Side-chain replacements in a nanobody against a nucleotidyltransferase domain

The starting design is a nanobody that lies against a mostly helical face of its target, a polymerase beta nucleotidyltransferase domain-containing protein from a Candidatus Hydrothermota bacterium. Every structure here is a prediction, and each verdict on binding is computed from those structures, not measured.

Target sequence: MTNDEIIKEIVERLKKVPEVKKIIVFGSRARGDYSEESDIDLLVIGDFEGKIVWRRYHLLLNLIDLHEKIDIDIFPLREDELIELVDSGSSFWKEVIHSGSVVYGT

Starting nanobody: EVQLVESGGGLVQAGGSLRLFCAASGFTLSNYIMAWLRQAPGKRREWVALIDSDGETLYADSVKDRFTISRDNAKNTVSLQMNSLKPEDTAIYFCARGNDRGLDLWGQGTQVTVSS

This is the structural model for those sequences.
Amino acid sequence: MTNDEIIKEIVERLKKVPEVKKIIVFGSRARGDYSEESDIDLLVIGDFEGKIVWRRYHLLLNLIDLHEKIDIDIFPLREDELIELVDSGSSFWKEVIHSGSVVYGT
Amino acid sequence: EVQLVESGGGLVQAGGSLRLFCAASGFTLSNYIMAWLRQAPGKRREWVALIDSDGETLYADSVKDRFTISRDNAKNTVSLQMNSLKPEDTAIYFCARGNDRGLDLWGQGTQVTVSS
Repeated sequence: MTNDEIIKEIVERLKKVPEVKKIIVFGSRARGDYSEESDIDLLVIGDFEGKIVWRRYHLLLNLIDLHEKIDIDIFPLREDELIELVDSGSSFWKEVIHSGSVVYGT
Repeated sequence: EVQLVESGGGLVQAGGSLRLFCAASGFTLSNYIMAWLRQAPGKRREWVALIDSDGETLYADSVKDRFTISRDNAKNTVSLQMNSLKPEDTAIYFCARGNDRGLDLWGQGTQVTVSS
């Protein structure tokens, strides 16, 4: 399964979750320097409530068969939470925003 | 050995009830997220219910108000009470363990068949 094919399948499944508004791929998959064993790193922006681990499970359980073959790291944040992380000086989240690839949403 | 073993599956008439059990060995299940998932023939495995270490629960919309996940820490088991069963609930039901990154251990499953 190509990088484009697996990302497309993830998007098709996650966009059906009502809270999901935007999906950004980052890390090696966004840069193109990945292997088949590389993680898929996803920033998922949405109208999530509650603790991060429940948000993560709510999304990841749609991807069980894919996750059995490849590690999928999901970071499920509200827009305001992401803004706070960037405003607090997080170089990591600034880099994700600047260099990540938007694969769903505006 | 670390494992999960499901039991309690069988044949039941539509409208009936069934209780599934999942026994954990080799680890303390109360420290983990525990899940029930199911797979009907020719379909993807889908989640059914979750319970976390604090006892907070989450249900798929298709089973909400009909199914109840619960945990017995003394017996190191998790169970799934299934009420008002429908033919579309027919599947192999799997117990799974999860950490903060996702599910990392699966049972072999128990068959539930709901006849009309």

Numbering runs sequentially along each chain, with no antibody scheme. The nanobody's CDR loops and framework cover a hydrophobic stripe formed by target W54, Y57, L61 and I64. The CDR3 backbone hydrogen-bonds to target R56 and Y57, while salt bridges reach target E9, K51, E68 and D73. Each variant is built on and compared with the template, the best design so far. All replacements are in the nanobody.

The first variant is I33V/E56W/N99W. In the template, I33 rests on target W54 and Y57, E56 engages target K51 and W54, and N99 makes a backbone hydrogen bond to target Y57. The combination is predicted to diminish binding sharply. No reliable pose emerges. The tryptophans may be too bulky, but no one replacement can be blamed.

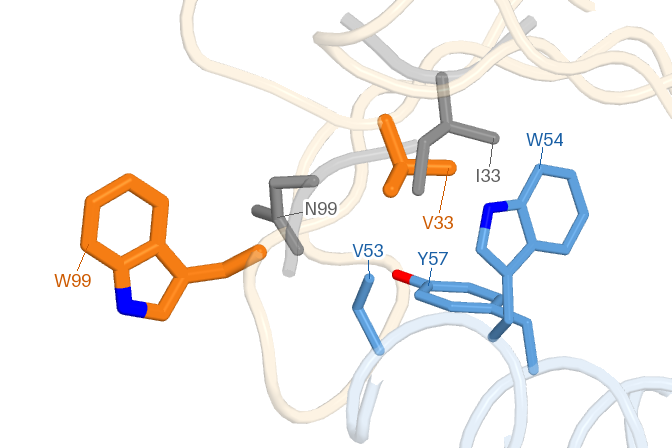
I33V and N99W near target V53, W54 and Y57, with old side chains gray, new ones orange and target residues blue. The close-ups each come from a single predicted structure, whose polar contacts are dashed; the text counts only contacts that most of the models share.

E56I/G98Y/N99Y alters two of the same positions, along with a CDR3 glycine that only grazes target Y57. Predicted binding is greatly diminished, again without a dependable pose. Isoleucine cannot make the glutamate's polar contacts, and the tyrosines could crowd the loop.

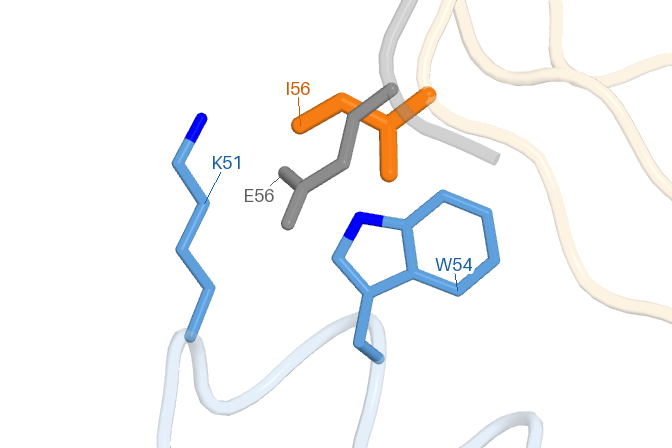
E56I beside target K51 and W54.

R101K changes a CDR3 arginine that forms a salt bridge with target D73. Binding is predicted to stay about level, and the template is kept. The lysine loses the bridge and only skims target R56 and L60, so that charge pair seems dispensable.

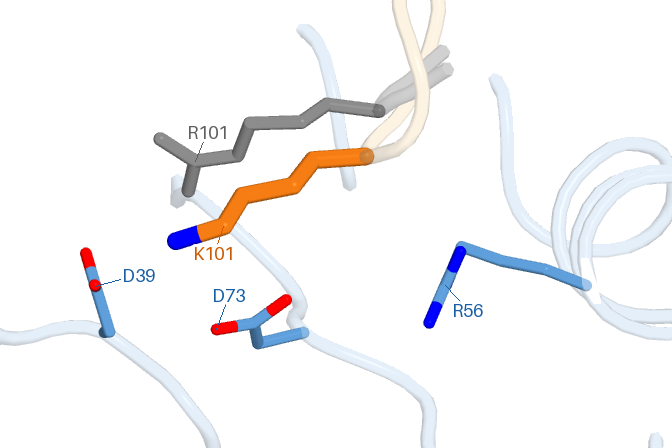
R101K with target D39, R56 and D73.

L103E puts an acid in place of a leucine lying against target Y57 and L61. This is predicted to diminish binding severely, and the model finds no convincing pose. Burying a charge against hydrophobic side chains is a likely cause.

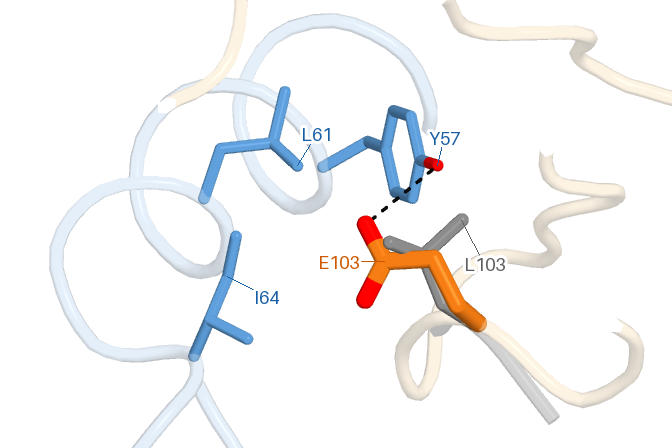
L103E with target Y57, L61 and I64.

G98L/L103I replaces that same leucine and the glycine at the edge of target Y57. The pair is predicted to diminish binding, and the pose is uncertain. Since isoleucine keeps position 103 hydrophobic, the added bulk at 98 is the likelier culprit, though the two are not separated.

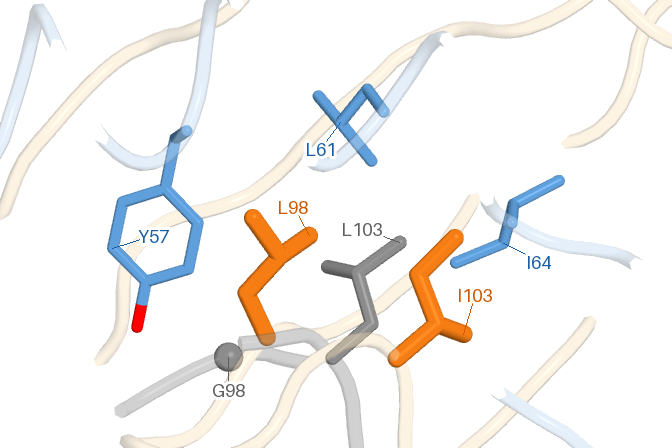
G98L and L103I near target Y57, L61 and I64.

G102R adds a side chain where glycine offers only a backbone hydrogen bond to target Y57. It is predicted to boost binding and becomes the template. The arginine preserves that bond, lies against target H67 and D71, and forms salt bridges with target D71 and D73. Reaching this acidic patch probably outweighs losses elsewhere, including the bridge from E56 to target K51.

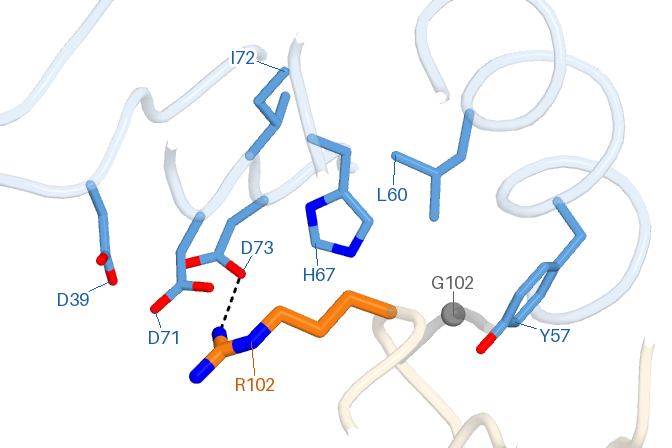
G102R among target Y57, H67, D71 and D73.

D54Y replaces a CDR2 aspartate paired with target K51. Predicted binding hardly moves, so the aspartate stays. The tyrosine finds no lasting contact, which suggests that the salt bridge contributes little here.

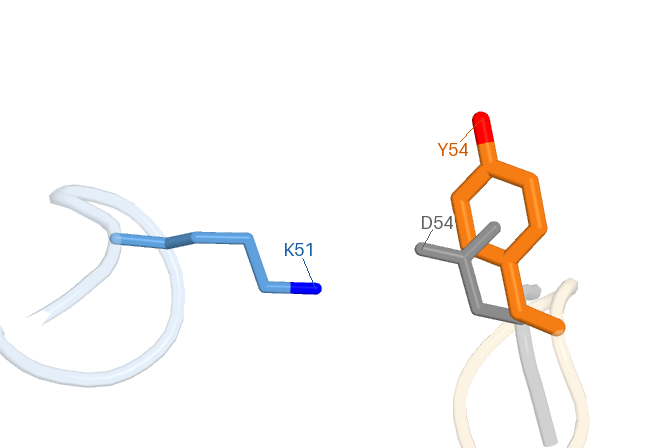
D54Y next to target K51.

R102L exchanges the arginine that reaches target H67, D71 and D73 for leucine. The exchange is predicted to diminish binding. Leucine retains the backbone bond and settles against target Y57, L60 and H67, but this packing apparently cannot make up for the lost salt bridges.

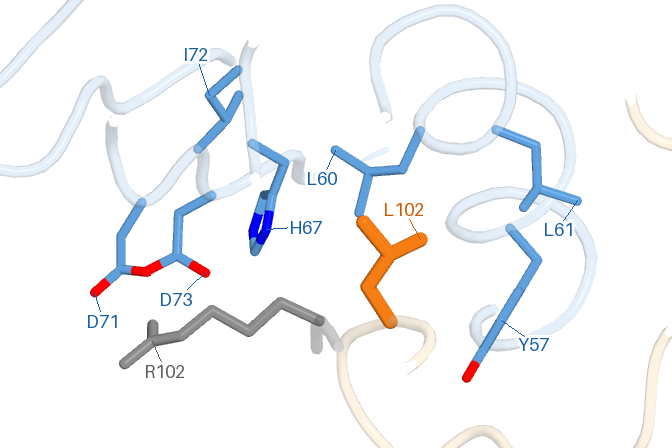
R102L with target Y57, L60, H67, D71 and D73.

In L50M/L58T/G98M, the old L50 touches target W54, Y57 and L61, L58 touches target W54 and H58, and G98 brushes target Y57. The prediction is for much diminished binding, with no trustworthy pose. Disturbed CDR2 packing, crowding at 98, or both could be responsible.

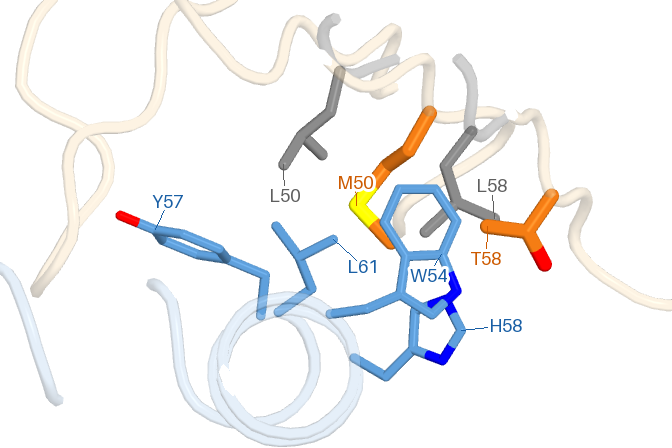
L50M and L58T near target W54, Y57, H58 and L61.

I33L/R102L alters the CDR1 isoleucine on target Y57 together with the arginine at the acidic patch. This variant is predicted to diminish binding. L33 adds contact with target W54, and L102 spreads over target Y57, L60, L61, I64 and H67. As before, extra hydrophobic contact does not seem to compensate for the missing charge.

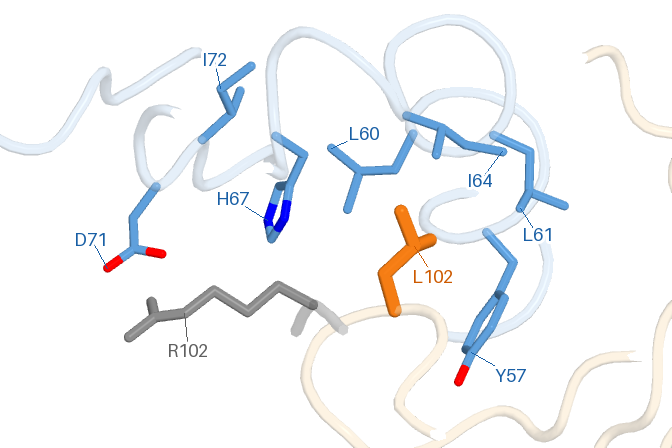
R102L with target Y57, L60, L61, I64, H67 and D71.

N99I/D100P changes neighbors whose backbones hydrogen-bond to target Y57 and R56, respectively. Together they are predicted to diminish binding. I99 keeps its bond, whereas P100 makes only glancing contact with target V53, R56 and Y57. Proline restricts the backbone and has no amide hydrogen, so it may spoil the loop's fit, although the isoleucine could also contribute.

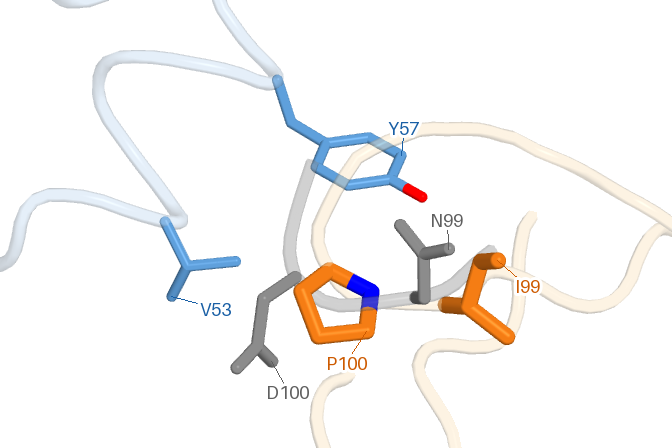
N99I and D100P beside target V53 and Y57.

E56Q removes the charge from a residue that touches and hydrogen-bonds to target W54. The predicted effect on binding is negligible, and the template stands. Glutamine maintains both interactions, so a neutral polar group appears sufficient.

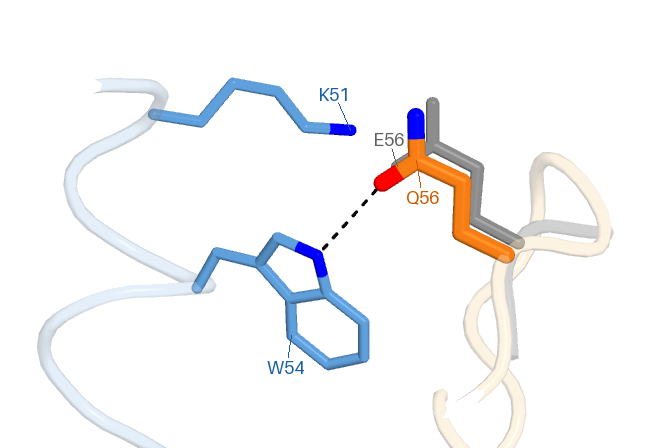
E56Q with target K51 and W54.

D52F/D100E/L103V spans CDR2 and CDR3. D52 pairs with target K51 and contacts target W54, D100 bonds through its backbone to target R56, and L103 touches target Y57, I64 and H67. The set is predicted to boost binding, and all three replacements enter the template. F52 lies across target V53, W54 and Y57, E100 keeps the backbone bond while touching target V53, and V103 retains packing and a backbone bond with target H67. An aromatic ring on that hydrophobic patch is a plausible source of the gain, but the credit is shared.

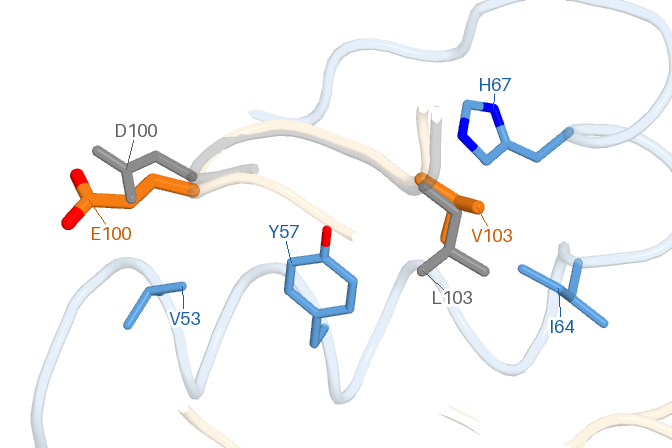
D100E and L103V with target V53, Y57, I64 and H67.

F52L swaps the ring covering target V53, W54 and Y57 for a smaller, aliphatic group. Binding is predicted to diminish. Leucine reaches only target V53, and the nanobody shifts, bringing framework W47 onto target W54 and Y57 while L37 leaves target I64. The phenylalanine therefore seems to help seat the whole binder.

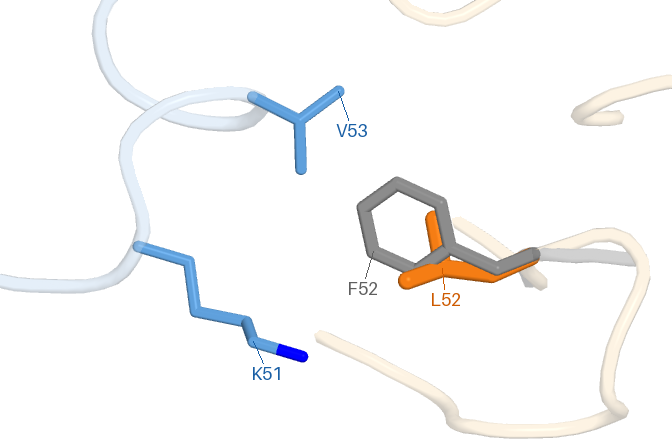
F52L near target K51 and V53, with the old binder laid onto the new pose.

G98R changes only the glycine that grazes target Y57. It is predicted to diminish binding drastically, leaving no credible pose. Every variant that enlarges this position has lost its pose, suggesting that the loop needs glycine's small size or backbone freedom.

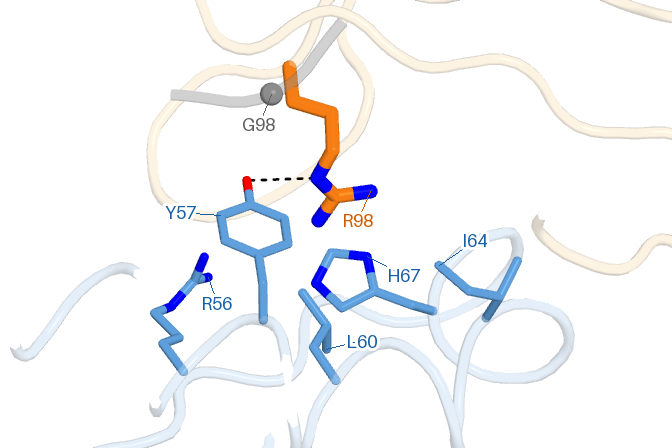
G98R among target R56, Y57, L60, I64 and H67.

D54Y/L58M replaces an aspartate now contacting target K51 and W54, and a leucine that now scarcely reaches target L61. The pair is predicted to boost binding and is carried forward. Y54 rests against target K51, M58 fits against target W54 and H58, and E56 regains a hydrogen bond to target W54. Because D54Y alone made little difference on an earlier template, the gain may come from the flexible methionine or from the tyrosine's changed surroundings.

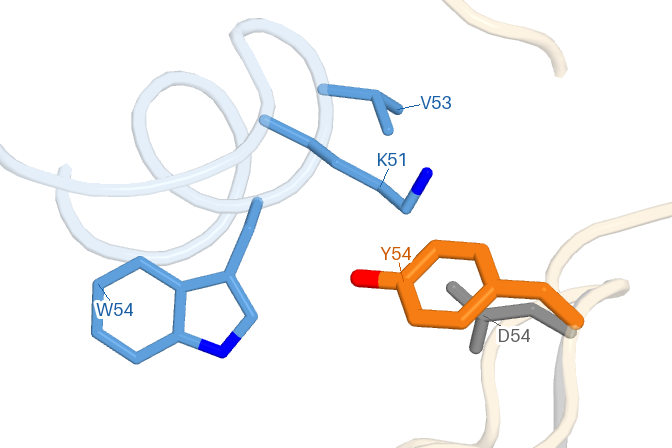
D54Y with target K51, V53 and W54.

V103M lengthens the residue that touches target H67 and bonds to it through the backbone. Binding is predicted to be essentially unchanged, so valine remains. Methionine keeps both interactions and also reaches target Y57, suggesting some latitude in aliphatic size here.

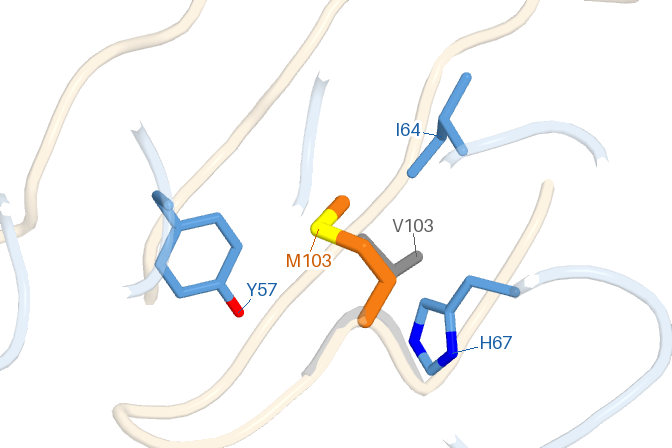
V103M with target Y57, I64 and H67.

E56L/E100F/V103Y changes residues that hydrogen-bond to target W54, R56 and H67, respectively, the latter two through the backbone. It is predicted to diminish binding heavily, and no pose can be trusted. Leucine cannot supply a side-chain hydrogen bond, and the rings may crowd CDR3, but these effects cannot be told apart.

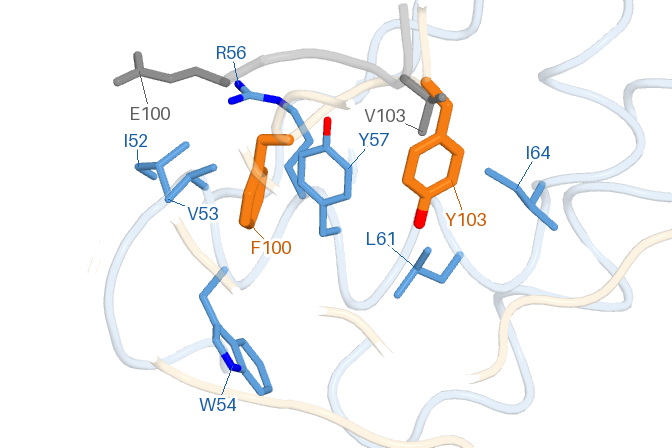
E100F and V103Y near target V53, R56, Y57 and I64, with the variant laid onto the earlier design's pose.

L50F/E100V alters the leucine on target Y57 and L61 and the glutamate whose backbone bonds to target R56. Here the predicted binding is strongly diminished. Both new residues keep those contacts, while E56 and M58 lose their hold on target W54. The larger ring might displace CDR2, but the contacts do not fully explain so large a drop.

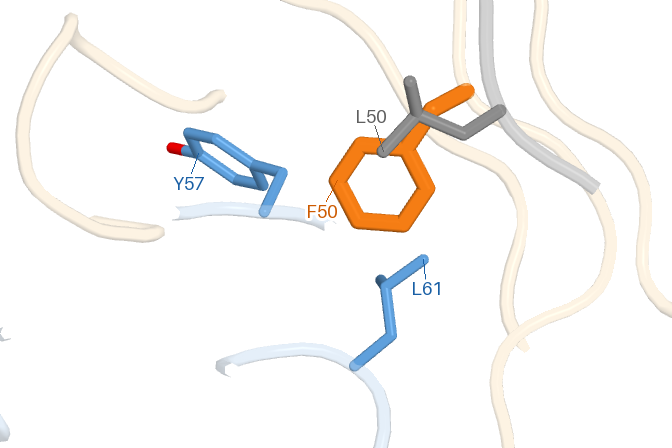
L50F against target Y57 and L61.

The best design overall carries D52F/D54Y/L58M/D100E/G102R/L103V. It is predicted to bind far better than the starting nanobody, and its interface is modelled with confidence.

Final nanobody: EVQLVESGGGLVQAGGSLRLFCAASGFTLSNYIMAWLRQAPGKRREWVALIFSYGETMYADSVKDRFTISRDNAKNTVSLQMNSLKPEDTAIYFCARGNERRVDLWGQGTQVTVSS

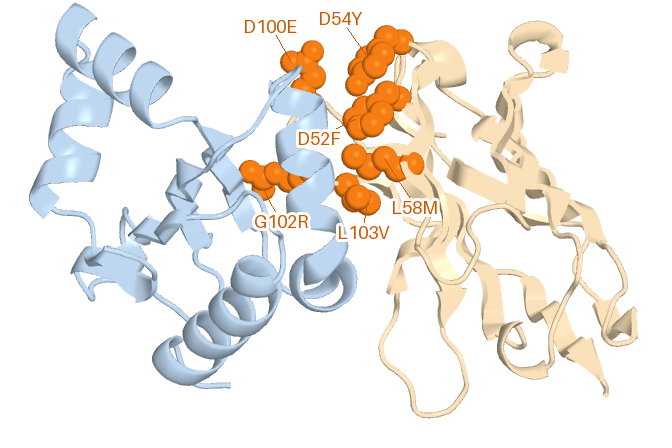
The final complex, with the target pale blue, the nanobody pale orange and side chains that differ from the start as orange spheres.

The predictions favor a binder that covers this target's hydrophobic stripe and offers a positive charge to the acidic patch beside it. On the nanobody, that means phenylalanine at 52 over target V53, W54 and Y57, and arginine at 102 reaching target D71 and D73. Hydrophobic residues at 33, 37, 47, 50, 58 and 106 complete the cover from target W54 to I64, and framework arginines 44 and 45 pair with target D65 and E68. Position 56 suits a polar group that can hydrogen-bond to target W54, and 103 suits an aliphatic one beside target H67. Salt bridges to target K51 appear optional.

The models also favor keeping glycine at 98 and preserving the CDR3 backbone bonds to target R56, Y57 and H67. They argue against an acid at 103 and against leucine at 52 or 102. Proline at 100, phenylalanine at 50 and aromatic rings at 99, 100 or 103 also warrant caution, although they were tried only alongside other replacements.